The target is a DUF2441 domain-containing protein from Heyndrickxia camelliae. The site spans a helix, neighbouring strands and loops, and the tail of the chain.

Target sequence: MYKESKAMQYYLVTNDTYNYGTEIPLTNYEQPNFEKDENYHLYLIEMIFEDIRKTHYNECPSRLNALFLINGEENAKNIAYSMDKRYVYEVDMNAEGTSKEFDDHWVELCNKVSYETIKEYAHNYFSGKASDESKFFTLFNGKGIIKESIPFL

The starting binder, a 90-residue minibinder: MKKLKDLSQEETLELNEDVFALYMLAKEVALKEFGLTKKEFLKGLSTKEGRYKEFSKLIPSMKKLFPSSEKAESFKRAKRAYERLKAANQ

All structures here are computed, as is every verdict on whether a mutation strengthens, weakens or preserves binding; nothing is measured. Each round mutates the running best, initially the starting binder.

Binder Lys27 forms a salt bridge with target Asp84, while binder Arg51 pairs with target Glu74 and rests on Tyr81, near Lys77. With K27M and R51K, is predicted binding tightened or loosened? Greatly loosened, by the look of it. No reliable pose emerges. Methionine cannot pair with Asp84 and lysine has less reach than arginine, but their effects cannot be separated.

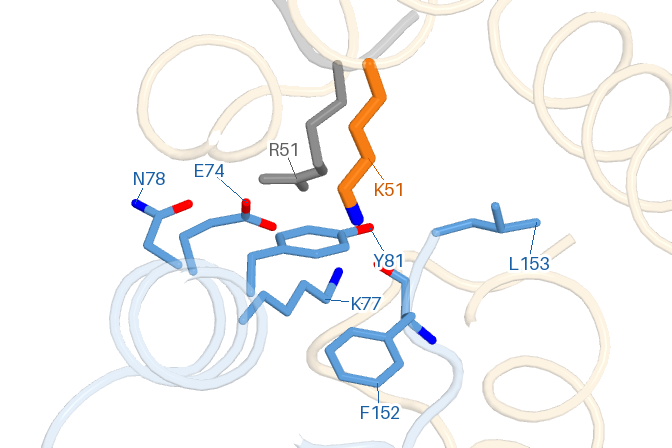
R51K, laid onto the earlier pose near target Glu74, Lys77 and Tyr81, with the old side chain gray, the new one orange and target residues blue. Throughout, dashed lines are the polar contacts of just the one model drawn; the text goes by what most predictions agree on, which may be fewer bonds.

Binder Leu13 lies against target Tyr87 and Tyr89, and binder Ala81 grazes target Leu153. Hypothetically, would L13Y with A81E make binding worse or better? Far worse, the prediction says. The binder's placement becomes uncertain; a crowding ring or a charge beside leucine could be responsible.

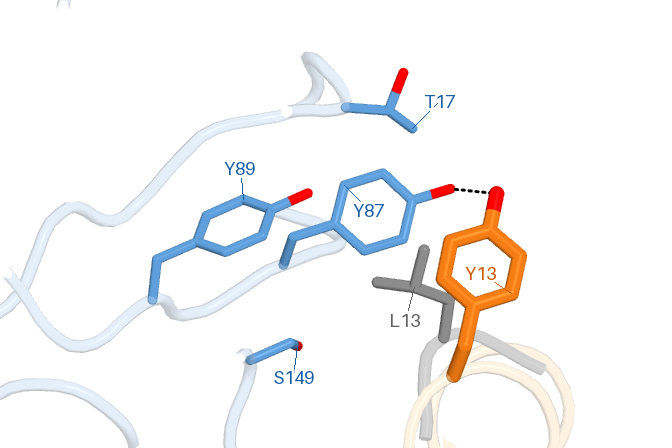
L13Y near target Tyr87 and Tyr89.

Binder Leu13 touches those two tyrosines, and binder Lys39 pairs with target Glu133. True or false: the L13Q and K39I variant would outperform the running best. False, it is predicted to underperform. Gln13 still meets Tyr87 and hydrogen-bonds to Tyr89, while Ile39 loses contact. The new bond may not repay the lost nonpolar packing and salt bridge.

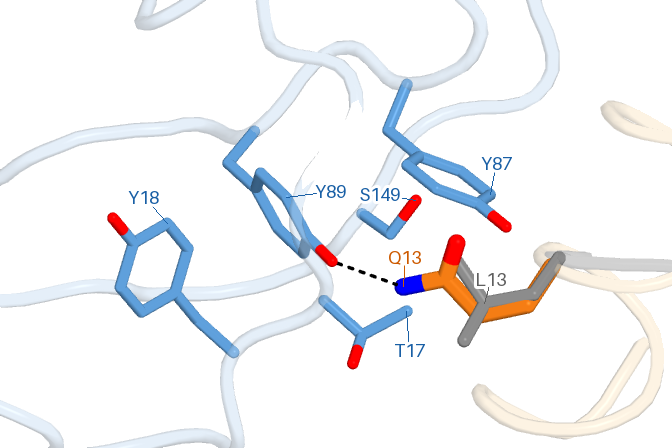
L13Q beside target Tyr87 and Tyr89.

Binder Glu17 bridges to target Arg86 and hydrogen-bonds to Tyr87; binder Leu85 touches target Leu153. Do E17K and L85N tighten or loosen the modelled binding? They loosen it sharply. Lys17 keeps only packing on Tyr87, and although Asn85 still meets Leu153, other contacts there fade. Positive charge facing Arg86 and a polar group against leucine both seem poor matches.

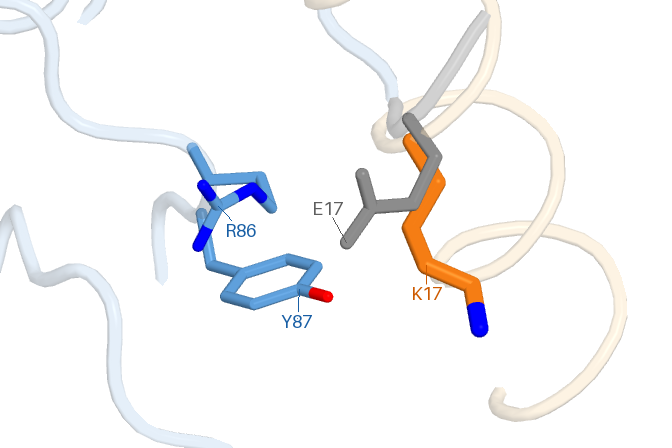
E17K beside target Arg86 and Tyr87.

Binder Thr12 sits on target Ser149, Ile150 and Pro151, and binder Phe55 brushes target Tyr81. Would T12M with F55Y make a worse binder or a better one? Worse, as computed. Both keep their partners, but binder Leu15 and Asn16 slip off Pro151. Despite gains elsewhere, added bulk may unsettle the fit along the tail.

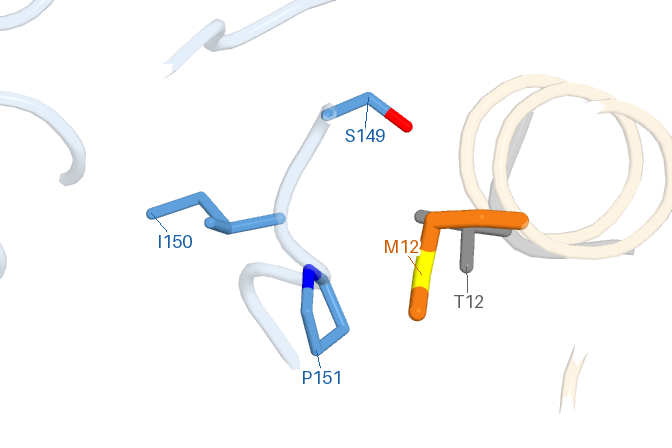
T12M against target Ser149, Ile150 and Pro151.

Binder Leu4 covers target Pro151 and Leu153, while binder Glu17 holds target Arg86 and Tyr87. True or false: L4G with E17W would beat the running best. False, its predicted binding is weaker. Gly4 makes no lasting contact, and Trp17 merely leans on Arg86. Losing both a nonpolar cover and a charge pair probably outweighs that packing.

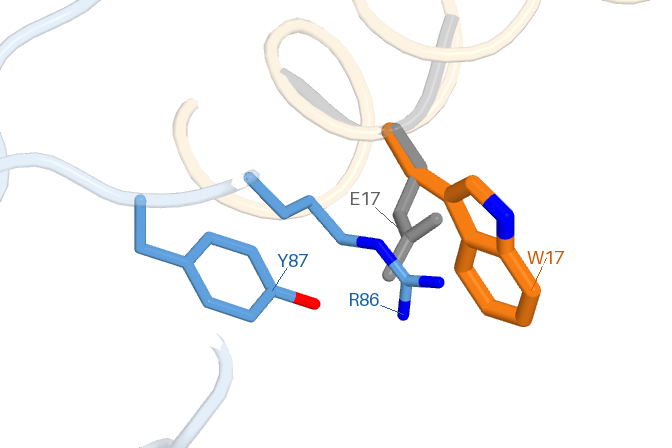
E17W near target Arg86 and Tyr87.

Binder Glu54 has no stable contact with the target, and binder Arg84 lies against target Leu153. With E54M and R84Y, is predicted binding tightened or loosened? Tightened, by the look of it, and this becomes the running best. Met54 stays off the target and Tyr84 only skims Leu153, so their own contacts do not explain the gain. Binder Leu45 now reaches target Tyr81 and binder Arg51 reaches Leu153, suggesting an indirect adjustment.

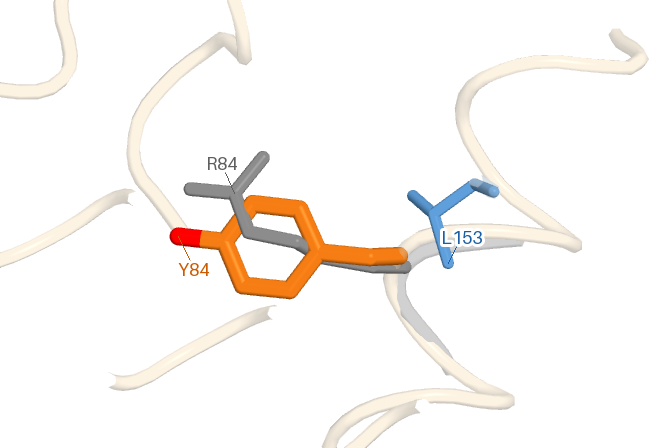
R84Y near target Leu153.

Binder Phe20 spreads over target Asp84, Lys85 and Arg86, and binder Phe55 lightly touches target Tyr81. Hypothetically, would F20L with F55W worsen or improve binding? It is predicted to worsen greatly, leaving no dependable pose. Leucine may cover that stretch less well than a flat ring, or tryptophan may crowd its neighbours.

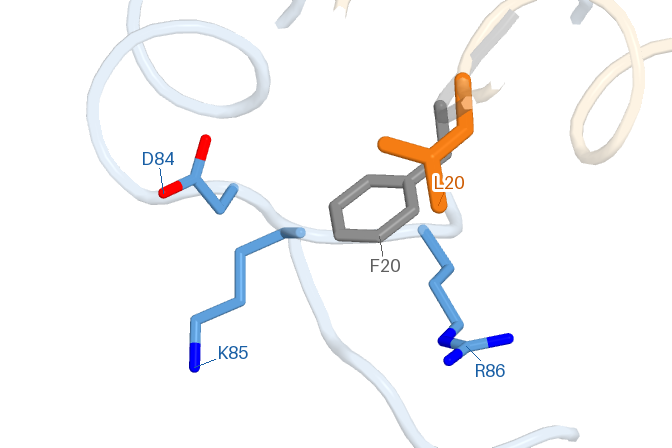
F20L near target Asp84, Lys85 and Arg86.

Binder Gln9 touches target Glu148 and hydrogen-bonds to Ser149; binder Phe20 covers target Asp84 through Arg86. True or false: Q9N with F20W would outperform the running best. False, it is expected to underperform. Asn9 still bonds to Ser149 but leaves Glu148, and Trp20 misses Lys85. A shorter amide and a larger ring may each fit less closely.

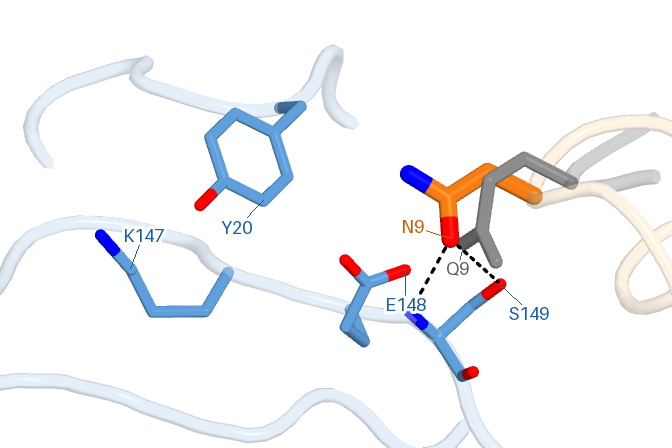
Q9N beside target Glu148 and Ser149.

Binder Thr12 rests on target Ser149 through Pro151, and binder Phe20 on target Asp84 through Arg86. Do T12M and F20W tighten or loosen computed binding? They loosen it greatly. Both retain their partners, yet binder Asn16 trades its backbone bond with target Phe152 for a bond to Ser149 and leaves Pro151. Two larger side chains plausibly displace their shared helix.

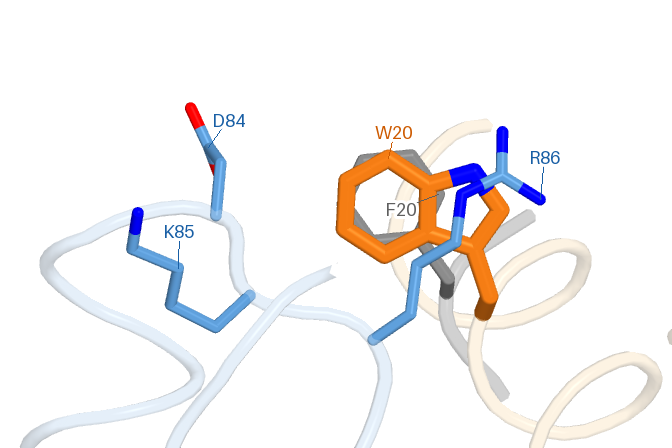
F20W against target Asp84, Lys85 and Arg86.

Binder Asn16 hydrogen-bonds to the backbone of target Ile150 and Phe152, while binder Arg51 engages target Glu74, Tyr81 and Leu153. Would N16K with R51N make binding worse or better? Far worse in the model, which cannot place the binder convincingly. Lysine cannot both donate and accept hydrogen bonds as an amide does, and asparagine lacks arginine's charge and reach; either could matter.

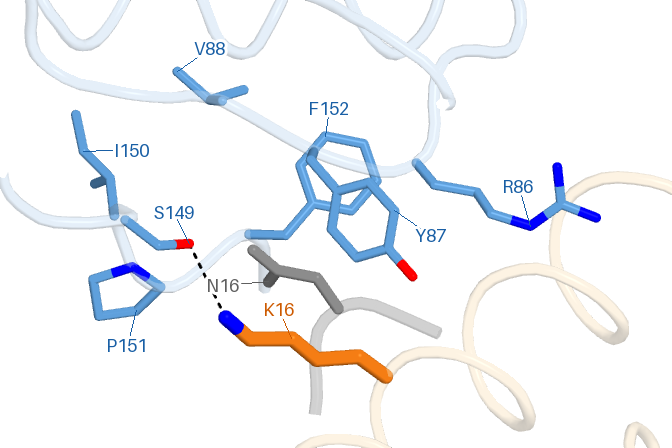
N16K near target Ile150, Pro151 and Phe152.

Binder Val19 touches target Tyr81, Phe152 and Leu153, and binder Tyr23 hydrogen-bonds to target Tyr81 and Asp84. True or false: V19T with Y23R would outperform the running best. True, it is predicted to, and both mutations are kept. Thr19 adds a hydrogen bond to the backbone of Phe152. Arg23 lies along Tyr81, Phe152 and Leu153 and bonds to the backbone of target Lys85 and Leu153. Satisfying these backbone groups while retaining packing probably helps, though neither mutation can claim the gain alone.

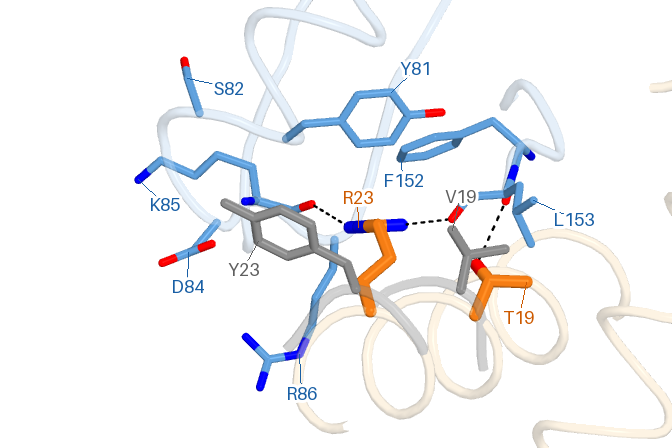
Y23R and V19T among target Tyr81, Lys85, Phe152 and Leu153.

Binder Thr12 contacts target Ser149 through Pro151, and binder Arg51 pairs with target Glu74 and bonds to Tyr81. With T12Y and R51V, is predicted binding tightened or loosened? Loosened, it appears. Tyr12 misses Ile150, binder Gln9 lets go of Ser149, and Val51 keeps only packing on Tyr81 and Leu153. Crowding at position 12 and lost polar contacts at 51 are both plausible causes.

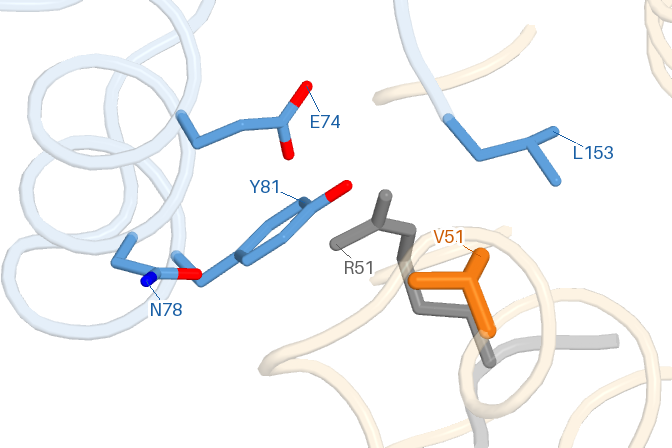
R51V near target Glu74, Tyr81 and Leu153.

Binder Gln9 hydrogen-bonds to target Lys147 and Ser149, and binder Tyr82 touches target Leu153. Hypothetically, would Q9I with Y82W make this binder worse or better? Worse, by prediction. Trp82 still meets Leu153, but Ile9 loses its hold, probably because its side chain cannot hydrogen-bond.

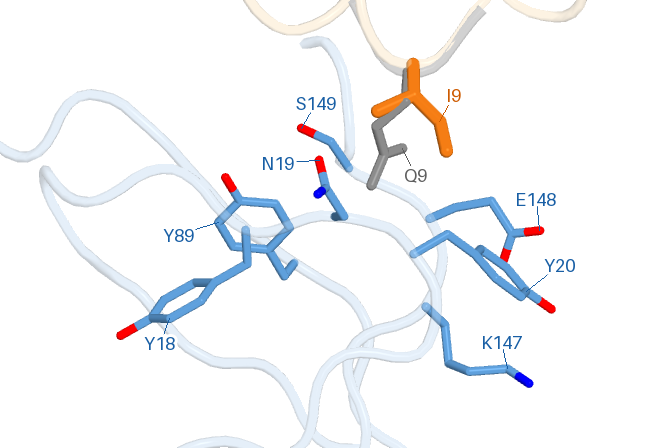
Q9I near target Lys147 and Ser149.

Binder Lys39 pairs with target Glu133, and binder Leu42 sits on target Tyr81 and Ser82. True or false: K39L with L42V would beat the running best. False, the two are predicted to roughly tie, so the running best stands. Leu39 loses the salt bridge, while Val42 keeps both partners. That bridge seems dispensable, which points to L13Q as the likelier cost when it accompanied K39I.

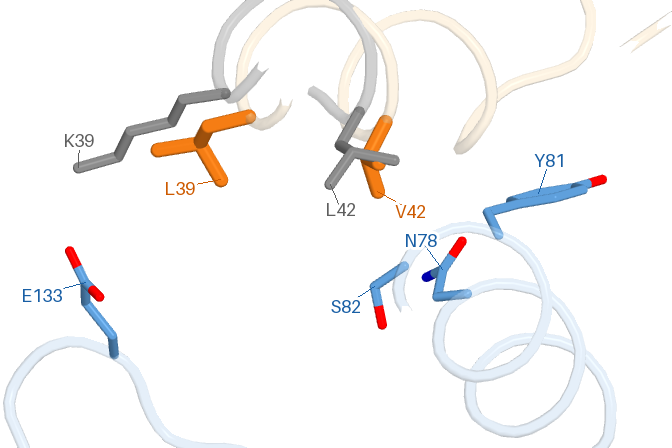
L42V and K39L near target Tyr81, Ser82 and Glu133.

Binder Arg51 engages target Glu74, Tyr81 and Leu153, and binder Leu85 touches target Phe152 and Leu153. Do R51K and L85F tighten or loosen predicted binding? Seemingly neither, and they are not kept. Lys51 gives up Glu74 but bonds to Tyr81 and the Leu153 backbone, while Phe85 also reaches Pro151. Gains may offset losses. Tolerance of lysine here casts suspicion on K27M in the first round, although the surrounding binder differs.

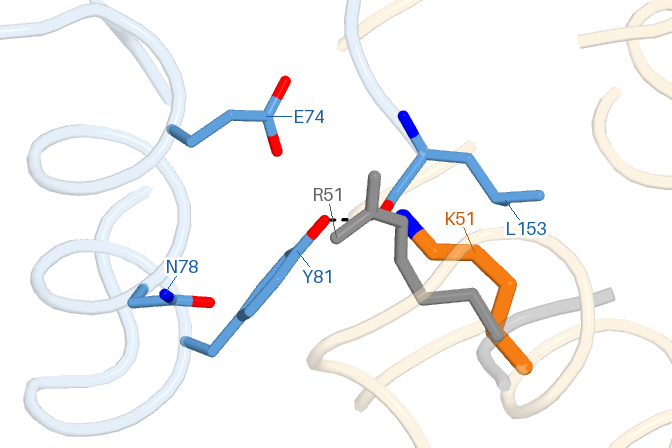
R51K near target Glu74, Tyr81 and Leu153.

Binder Gln9 bonds to target Lys147 and Ser149, and binder Lys38 scarcely reaches target Ser82. Would Q9Y with K38R make binding worse or better? Worse, as modelled. Tyr9 bonds to the backbone of target Tyr18 and packs widely, including on Tyr20 and Tyr89, while Arg38 bonds to the Ser82 backbone. However, binder Arg23 releases Leu153, and the added contacts may not replace that hold or the glutamine's bonds.

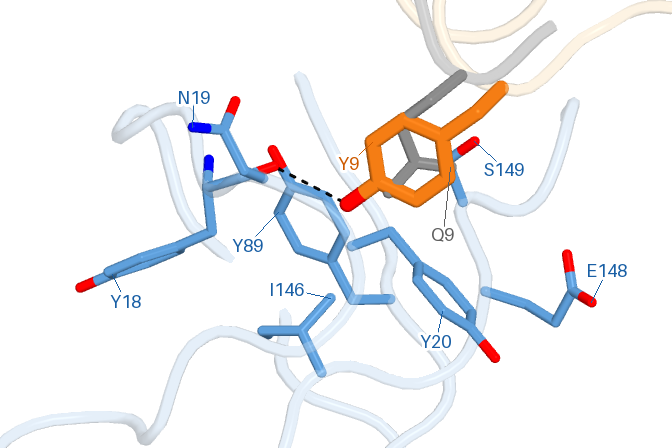
Q9Y among target Tyr18, Tyr20, Tyr89 and Ser149.

The best design overall carries V19T, Y23R, E54M and R84Y, and is predicted to bind far better than the start, with a confidently modelled interface.

Its sequence: MKKLKDLSQEETLELNEDTFALRMLAKEVALKEFGLTKKEFLKGLSTKEGRYKMFSKLIPSMKKLFPSSEKAESFKRAKRAYEYLKAANQ

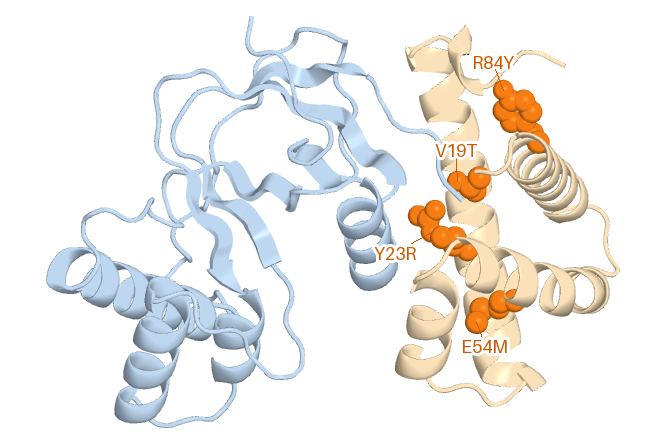
The final complex, with the target pale blue, the binder pale orange and side chains that differ from the start as orange spheres.

Although paired mutations leave individual roles tentative, the predictions favor a binder whose first helix hydrogen-bonds to the backbone of the target's tail, through Gln9, Asn16, Thr19 and Arg23, with a compact threonine at 12. On that helix, they favor Leu13 against target Tyr87 and Tyr89, Phe20 across target Asp84 through Arg86, acidic Glu17 facing target Arg86, and basic Lys27 facing target Asp84.

Elsewhere, they favor a long, basic side chain at binder position 51 and nonpolar ones at 42 and 85, around target Tyr81 and Leu153; the salt bridge from binder Lys39 appears optional. They disfavor extra bulk at binder positions 12 and 20, polar replacements at 13, loss of charge pairing at 17, and trading the glutamine at 9 for broader packing.